The target is a putative M23/M37 family peptidase from Bacillus.

Target sequence: MLLIIDEVLNTTNKRLAQIDEILLMNTNSTLKLIDMQIKLLNDVEEQTEDKQLLEQINKQIERLKNNRVLLVLVTKYIVKNELSVQEKRVITDIFKRD

Starting antibody Fv, with heavy (HC) and light (LC) chains each numbered sequentially: VH: QVQLQQSGAELVRPGTSVKISCKASGYTDNDLNIGWVKQRPGHGLEWIGDIRLRYSITNYNEKFKGKATLTADTSSSTAYMQLSSLTSEDSAVYFCATTRDENTYWGQGTTLTVSS VL: DIQMTQSSSSFSVSLGDRTTITCKASEDVYGSVAWFQQKPGNAPRLLISGASTLATGVPSRFSGSGSGKDYTLSITSLQTEDVATYYCQQRFFVPETFGGGTKLEIK

This is the structural model for those sequences.
């Protein structure tokens, strides 16, 4: 009787962990896409001298870098189950910008 | 206080597999993250990956995917690292480590020797 | 992957002197840097976390500083027990990466 109850509880906990694992895989794929987008924008920046376009490119790169940092911290939280004081400070600093 | 106790030294032949254990004690919550680190003379320290014990959520260094497999037994508070298709490049000291409340605790290390 | 570069592989330093070990990251690691001490035959020992936070039980002659890509470990009033190899580690990006190590020796 108790072993059956324990197995039901363990099965429920493993299904919740499967959701976290799917989130981890999705966030890692998104990080790769953000890195590709930053690389493409850097390549365009090197090929143009239009100051208005350069300003727009730089703003988009900064936004992508901030999103990259936040997503890195989400993936770390999923695996580590905690964030350090320094990592929490990084989050608050991003939200204080603009 | 968290304490990590690793399994003993291994001497193995190329092409085989080995499984190293890391048992956590001094802590009753089985939701520790256990990381694994390789140390070879002349190559410094390399992070292999980590595992969240309670849910077996893993994250790997791409360099070690296919080489290392991380598993956990939550009931015994033990993490495992299996190394497959062993070569002389896998001869090293392997450490497990955990960080809790910004303190890092290390196992004593497990020396693996792959004789060529 | 983030490269962590320690500029010197070894130092020879006199007892009682101050020494500084530097570590440079290939990109901003947002202060997520740890410093470890390792003596032969032993596991690493945490000295500093979060770039500047002294770990429990570590003597106050150790300190850390830095931001962005540039991080330092300082040892004031060097003691004989400080002979060891010192490693930096960034913990922000996966894979976590270590510097190559700096061996500290006494003259």
């Amino acid at each position: 009787m108790l072993l059956i109850i324990d197995e039901v509880l363990n099965t429920t906990n493993k299904r919740l962990a499967q959701i976290d694992e799917i989130l981890l895989m999705n966030t890692n794929s998104t990080l790769k896409l953000i890195d590709m987008q930053i690389k493409l924008l850097n390549d365009v920046e090197e090929q143009t001298e239009d100051k208005q376009l350069l300003e727009q490119i730089n703003k988009q790169i900064e936004r992508l870098k901030n999103n990259r940092v936040l997503l890195v911290l989400v993936t770390k939280y999923i695996v580590k189950n905690e964030l350090s004081v320094q990592e929490k400070r990084v989050i608050t600093d991003i939200f204080k910008r603009d | 206080q968290v304490q990590l106790q690793q399994s003993g030294a291994e001497l193995v032949r190329p092409g085989t597999s080995v499984k190293i254990s890391c048992k956590a004690s001094g802590y009753t919550d089985n939701d520790l993250n256990i990381g694994w680190v390789k140390q070879r003379p002349g190559h410094g320290l390399e992070w292999i990956g980590d595992i969240r014990l309670r849910y077996s959520i893993t994250n790997y260094n791409e360099k070690f995917k296919g080489k290392a497999t991380l598993t956990a037994d939550t009931s015994s508070s033990t993490a495992y690292m299996q190394l497959s298709s062993l070569t002389s490049e896998d001869s090293a000291v392997y450490f497990c480590a955990t960080t809790r409340d910004e303190n890092t605790y290390w196992g004593q290390g497990t020396t693996l020797t792959v004789s060529s | 992957d983030i490269q962590m570069t320690q500029s010197s592989s070894s130092f020879s330093v006199s007892l009682g002197d101050r020494t500084t070990i530097t570590c440079k990251a290939s990109e901003d690691v947002y202060g997520s840097v740890a410093w470890f001490q390792q003596k032969p035959g032993n596991a690493p020992r945490l000295l500093i976390s979060g770039a500047s936070t002294l770990a429990t039980g570590v003597p106050s002659r150790f300190s850390g500083s830095g931001s962005g890509k540039d991080y330092t470990l300082s040892i004031t009033s060097l003691q004989t027990e400080d002979v060891a190899t010192y490693y930096c580690q960034q913990r922000f990006f996966v894979p976590e990466t270590f510097g190559g190590g700096t061996k500290l020796e006494i003259k």

All structures and binding effects here are computed, not measured.

## Trial 1: CDR-H2 and H3

For HC Ile57→Ala + HC Glu102→Asp, the predicted binding outlook is negative. Ala57 gives up isoleucine's packing against target Ile78, while Asp102 keeps the hydrogen bond to the backbone of target Val85. The lost packing is a plausible cost.

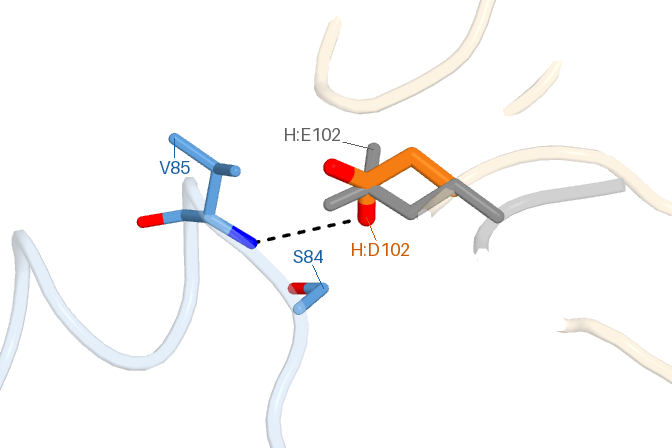
HC Glu102→Asp beside target Ser84 and Val85, with the old side chain gray, the new one orange and the target blue. Only one of the repeated predictions is pictured each time, with dashes for its possible hydrogen bonds; some don't hold up in repeat predictions, and the text doesn't count them.

## Trial 2: CDR-H3, L1 and L3

Should the binder carry HC Glu102→Asp + LC Gly31→Lys + LC Arg91→Tyr, its predicted affinity falls sharply. Originally, LC Gly31 grazes target Gln86 and LC Arg91 makes a backbone hydrogen bond with target Lys76. The variant has no reliable pose, so the cause is unclear.

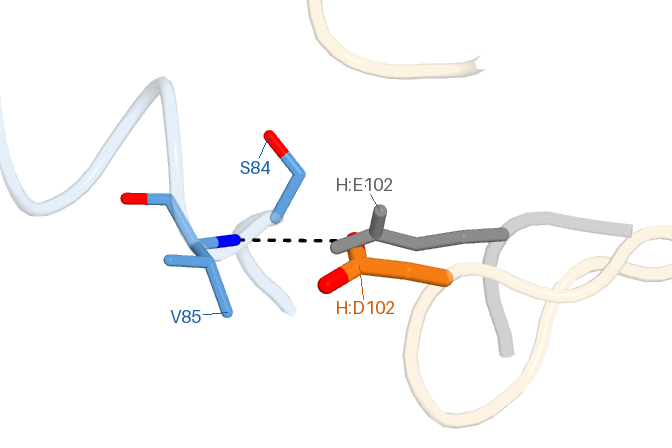
HC Glu102→Asp near target Ser84 and Val85.

## Trial 3: CDR-H1, L1 and L3

With HC Asn33→Pro + LC Ser32→Arg + LC Arg91→Pro, predicted affinity is far down, and no convincing complex forms. Proline cannot replace HC Asn33's side-chain hydrogen bonding to the backbone of target Val79, and two new prolines may distort the loops.

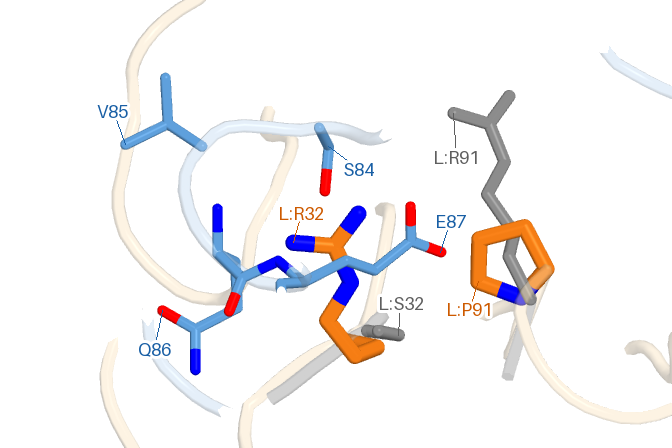
LC Ser32→Arg + LC Arg91→Pro, overlaid on the earlier pose near target Ser84 through Glu87.

## Trial 4: CDR-H3 and L3

Next is HC Glu102→Asp + LC Arg91→Tyr, modeled as a much looser binder than the best design so far. This is trial 2 without the lysine, and the pose is still uncertain, so that setback does not require LC Lys31.

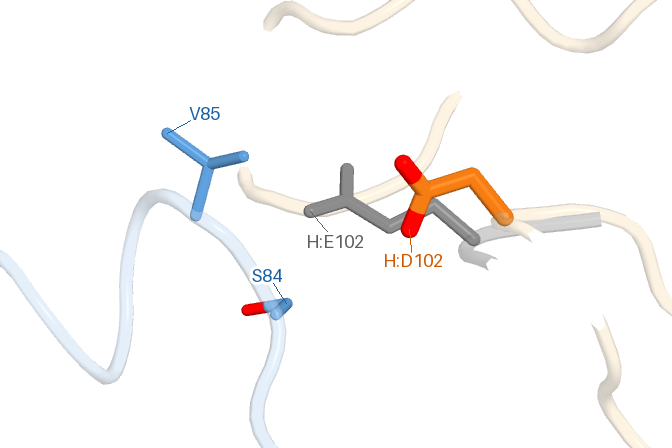
HC Glu102→Asp with target Ser84 and Val85.

## Trial 5: CDR-H2 and L3

With HC Ile57→Ala + LC Arg91→Tyr, the predicted interaction is badly undermined. Again there is no dependable pose. Trimming the side chain that rests on target Ile78 while changing charge and shape near target Lys76 may be too much for this design.

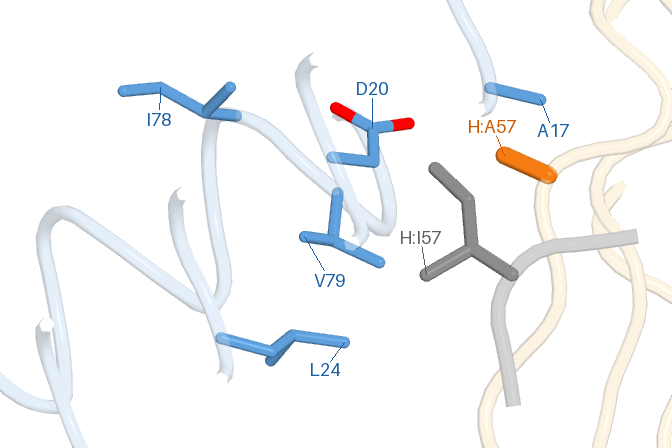
HC Ile57→Ala among target Ala17, Asp20, Leu24, Ile78 and Val79.

## Trial 6: CDR-L1 and L3

The model suggests that LC Glu27→Met + LC Ser32→Phe + LC Phe92→Tyr greatly loosens binding. Methionine cannot keep the salt bridge to target Arg68, and tyrosine brings a hydroxyl to the greasy patch of target Val69, Val72 and Leu73. Without a trustworthy pose, these remain suspects only.

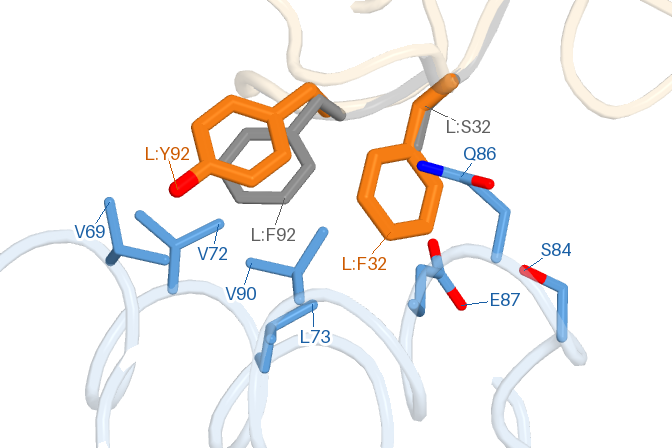
LC Phe92→Tyr + LC Ser32→Phe, overlaid on the earlier pose near target Val69, Val72, Leu73, Gln86 and Glu87.

## Trial 7: CDR-H1, H2 and L1

For HC Asn33→Tyr + HC Tyr55→Ile + LC Ser32→Arg, the predicted outlook is strongly negative, and the binder finds no clear placement. Two small polar residues become bulky, possibly crowding the interface, and the ring that lies against target Asn13 and Ala17 disappears.

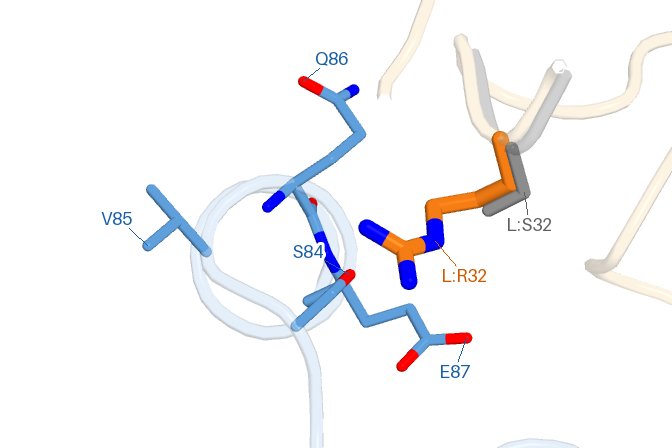
LC Ser32→Arg, overlaid on the earlier pose beside target Ser84 through Glu87.

## Trial 8: CDR-H2 and L3

Should the binder carry HC Arg54→Ala + LC Arg91→Tyr, its affinity is expected to fall. HC Arg54 only brushes target Asn13, and LC Tyr91 preserves the backbone hydrogen bond with target Lys76. The damage may lie in CDR-H3, where Asp101 loses its hydrogen bond to target Glu82 and Glu102 stops packing on target Ser84.

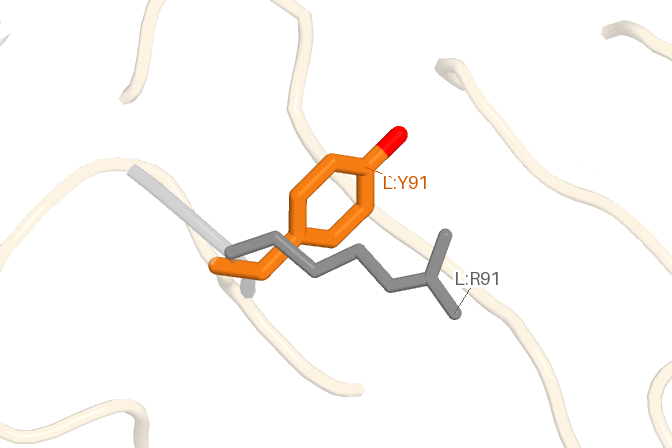
LC Arg91→Tyr, with no target residue close enough to draw.

## Trial 9: CDR-H2 and L1

With HC Ser56→Gly + LC Tyr30→Phe, predicted affinity is down. LC Phe30 retains the packing on target Val69 and Val90 and the backbone hydrogen bond to target Gln86, while HC Gly56 loses just a glancing touch on target Glu21. These contacts do not explain the drop.

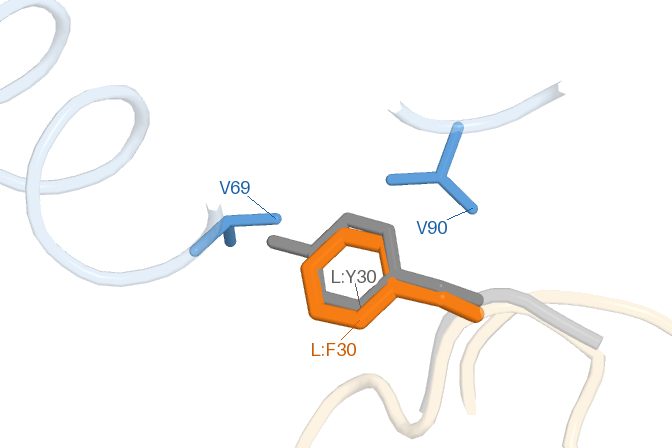
LC Tyr30→Phe against target Val69 and Val90.

## Trial 10: CDR-H2 and L1

Here the candidate is HC Asp50→Ser + HC Thr58→Trp + LC Tyr30→Trp, a far looser predicted binder with no settled pose. Serine cannot supply HC Asp50's salt bridge to target Lys80, though either large tryptophan could also be responsible.

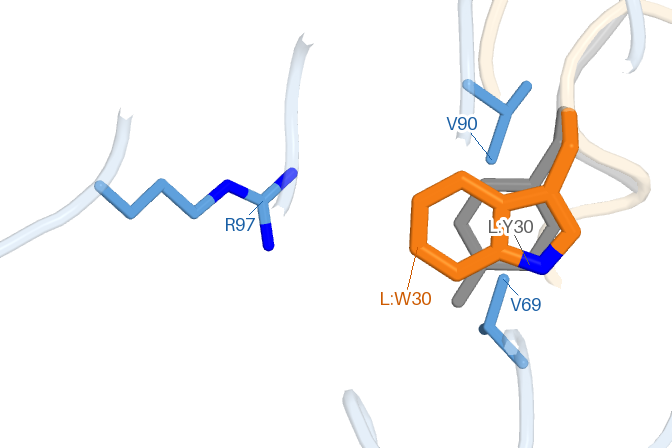
LC Tyr30→Trp, overlaid on the earlier pose near target Val69, Val90 and Arg97.

## Trial 11: CDR-H2 and L1

Owing to HC Arg52→Leu + HC Asn59→Asp + LC Tyr30→Arg, the modeled interaction is severely weakened, leaving no credible pose. Leucine cannot make HC Arg52's hydrogen bonds to target Asn81 and the Ile78 backbone. The other mutations put charges where the binder packs against target Val79, Val69 and Val90, probably a poor match.

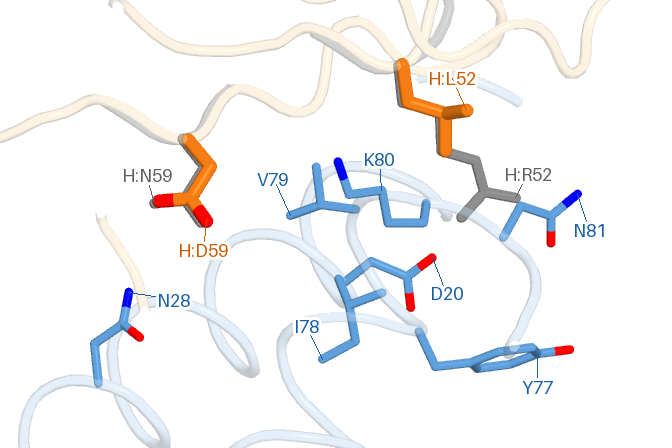
HC Arg52→Leu + HC Asn59→Asp, overlaid on the earlier pose near target Tyr77 through Asn81.

## Trial 12: CDR-L3

The modeled complex suggests that LC Phe93→His + LC Pro95→Leu tightens binding greatly, and both are carried forward. Neither gains a firm contact: His93 gives up phenylalanine's packing on target Arg68 and Val72, and Leu95 has no lasting target partner.

Elsewhere, HC Asp50 and Arg52 now pack on target Lys80, and LC Ser32 on target Glu87, although HC Asn33 and Arg52 each lose a hydrogen bond. Replacing the rigid proline may let the loop, and so the whole Fv, settle differently.

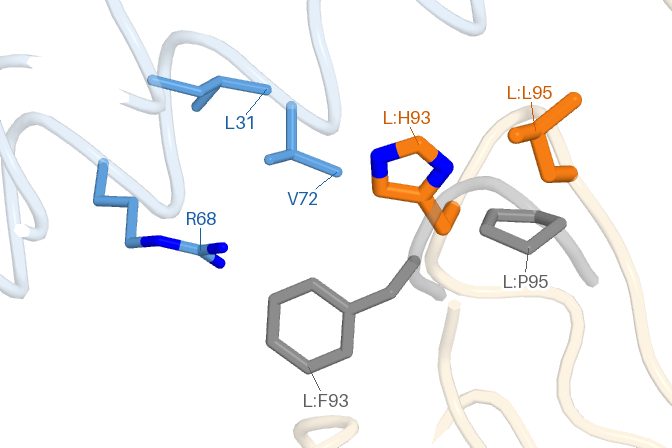
LC Phe93→His + LC Pro95→Leu near target Leu31, Arg68 and Val72.

## Trial 13: CDR-H3 and L1

For HC Thr99→Arg + LC Gly31→Leu + LC Ser32→Thr, the predicted outlook is negative. HC Arg99 gains a salt bridge to target Glu82 but sits near the positive target Lys80. LC Leu31 packs on target Gln86, yet LC Tyr30 loses its hydrogen bond there, and LC Thr32 lacks serine's bond to target Glu87. The losses seem to outweigh the gains.

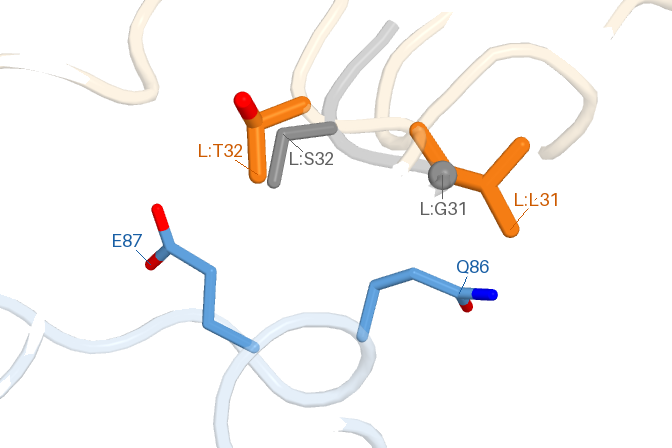
LC Ser32→Thr + LC Gly31→Leu beside target Gln86 and Glu87.

## Trial 14: CDR-H2 and H3

Should the binder now carry HC Ile57→Ala + HC Glu102→Asp, its predicted affinity rises, making this the best design so far. HC Ile57 has only faint contacts by this stage, whereas Ala57 nestles against target Ala17 and Asp20. HC Asp102 keeps its hold on target Ser84 and Val85, and HC Arg52 gains a hydrogen bond to the backbone of target Val79.

The same pair hurts in trial 1. With CDR-L3 changed, there is no firm Ile78 contact to lose, and a smaller side chain may allow a closer approach.

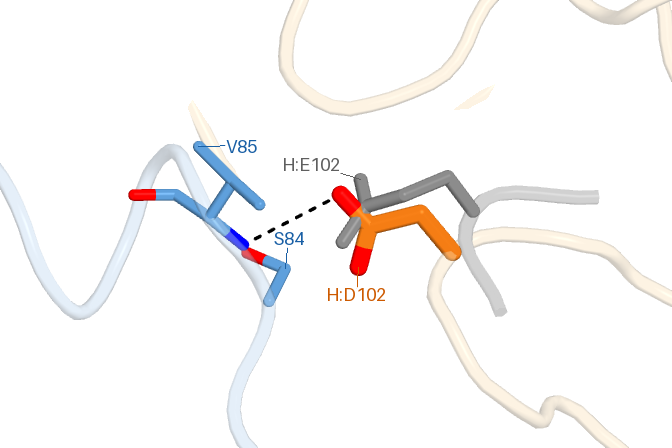
HC Glu102→Asp next to target Ser84 and Val85.

## Trial 15: CDR-L1

With LC Gly31→Asn + LC Ser32→Asn, predicted affinity is far down. Asn31 packs on target Gln86, but Asn32 loses serine's hydrogen bond and packing with target Glu87. HC Asn33 also lets go of target Glu82, and HC Arg52 of target Val79. Extra bulk here may shift the whole binder.

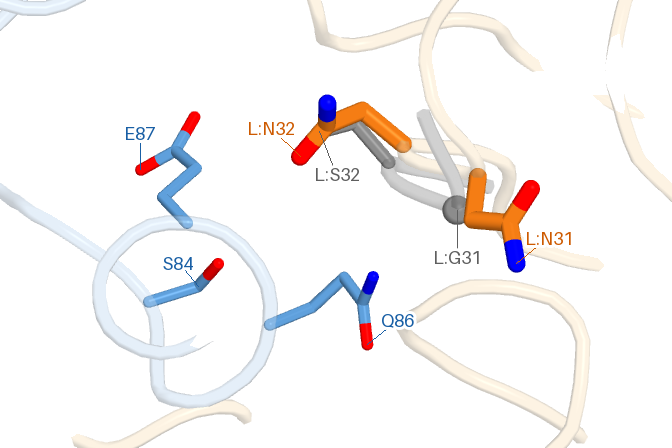
LC Ser32→Asn + LC Gly31→Asn near target Ser84, Gln86 and Glu87.

## Trial 16: CDR-H2 and L2

Under evaluation is HC Tyr55→Phe + LC Gly50→Leu, predicted to bind much more loosely than the best design so far. HC Tyr55 hydrogen-bonds to target Asp20 and packs along that helix, but phenylalanine, lacking the hydroxyl, keeps only target Leu16. LC Leu50 reaches target Ser84 and Gln86, perhaps displacing HC Asp102, which loses its Ser84 packing and Val85 hydrogen bond.

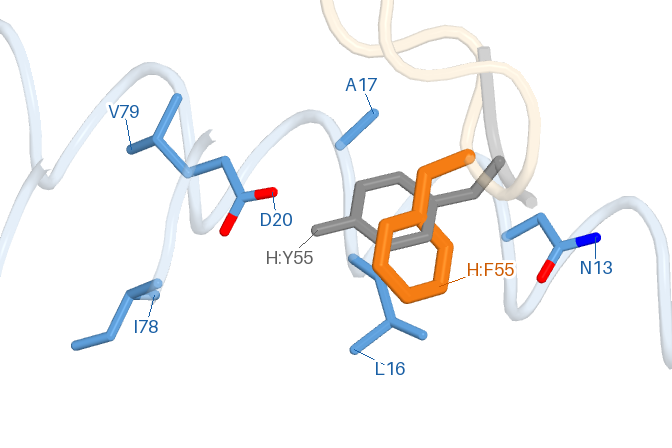
HC Tyr55→Phe near target Asn13, Leu16, Ala17 and Asp20.

## Trial 17: CDR-H2 and L3

Thanks to HC Arg54→Ala + LC Arg91→Tyr + LC His93→Phe, the predicted interaction is reinforced, and the mutations are kept. LC Tyr91 holds the backbone hydrogen bond with target Lys76 and adds packing on target Glu87. The restored LC Phe93 packs on target Val72, which histidine only grazes, and HC Ala54 stays peripheral.

This variant differs from trial 8's only by LC Leu95, HC Ala57 and HC Asp102, so that background appears to decide whether the Ala54 and Tyr91 pair fits.

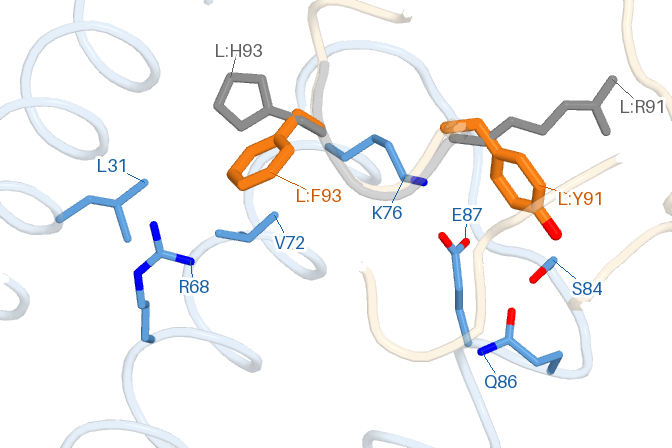
LC Arg91→Tyr + LC His93→Phe with target Val72, Lys76 and Glu87 among the surrounding residues.

## What this target wants

The best design overall comes from trial 17 and is predicted to bind far better than the start. It carries HC Arg54→Ala + HC Ile57→Ala + HC Glu102→Asp + LC Arg91→Tyr + LC Pro95→Leu.

Final sequence: VH: QVQLQQSGAELVRPGTSVKISCKASGYTDNDLNIGWVKQRPGHGLEWIGDIRLAYSATNYNEKFKGKATLTADTSSSTAYMQLSSLTSEDSAVYFCATTRDDNTYWGQGTTLTVSS VL: DIQMTQSSSSFSVSLGDRTTITCKASEDVYGSVAWFQQKPGNAPRLLISGASTLATGVPSRFSGSGSGKDYTLSITSLQTEDVATYYCQQYFFVLETFGGGTKLEIK

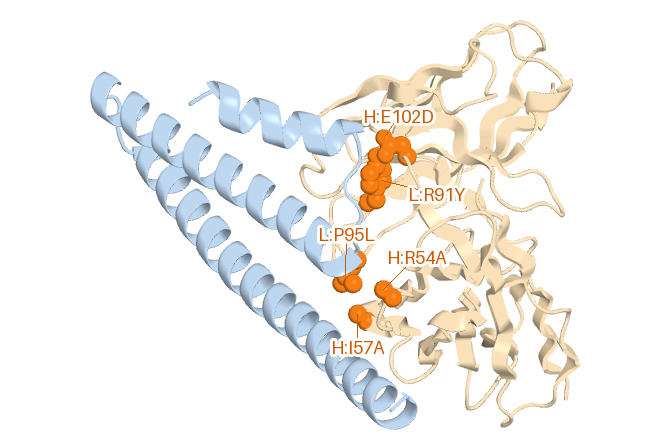
The final complex, with the target pale blue, the binder pale orange and side chains that differ from the start as orange spheres.

The predictions favor acidic partners for the target's positive charges: HC Asp50 and LC Glu96 for Lys80, and LC Glu27 for Arg68. The target's hydrophobic Val69, Val72 and Leu73 suit the aromatic rings of LC Tyr30, Phe92 and Phe93.

Hydrogen bonds secure the rest. HC Arg52 reaches the backbone of target Ile78 and Val79, HC Asp31 and Asn33 meet the target's loop at Asn81 and Glu82, and HC Asp102 holds the backbone of target Val85. HC Tyr55 bonds to target Asp20, with a small HC Ala57 fitting against the same helix.

Near target Gln86 and Glu87, the predictions favor keeping LC Gly31, Ser32 and Gly50 small. They argue against adding bulk there, removing salt bridges or dropping the HC Tyr55 hydroxyl, although no such change is tested alone. They also favor revisiting rejected mutations after a loop changes: HC Ala57, HC Asp102 and LC Tyr91 appear in improved designs only once LC Leu95 is present.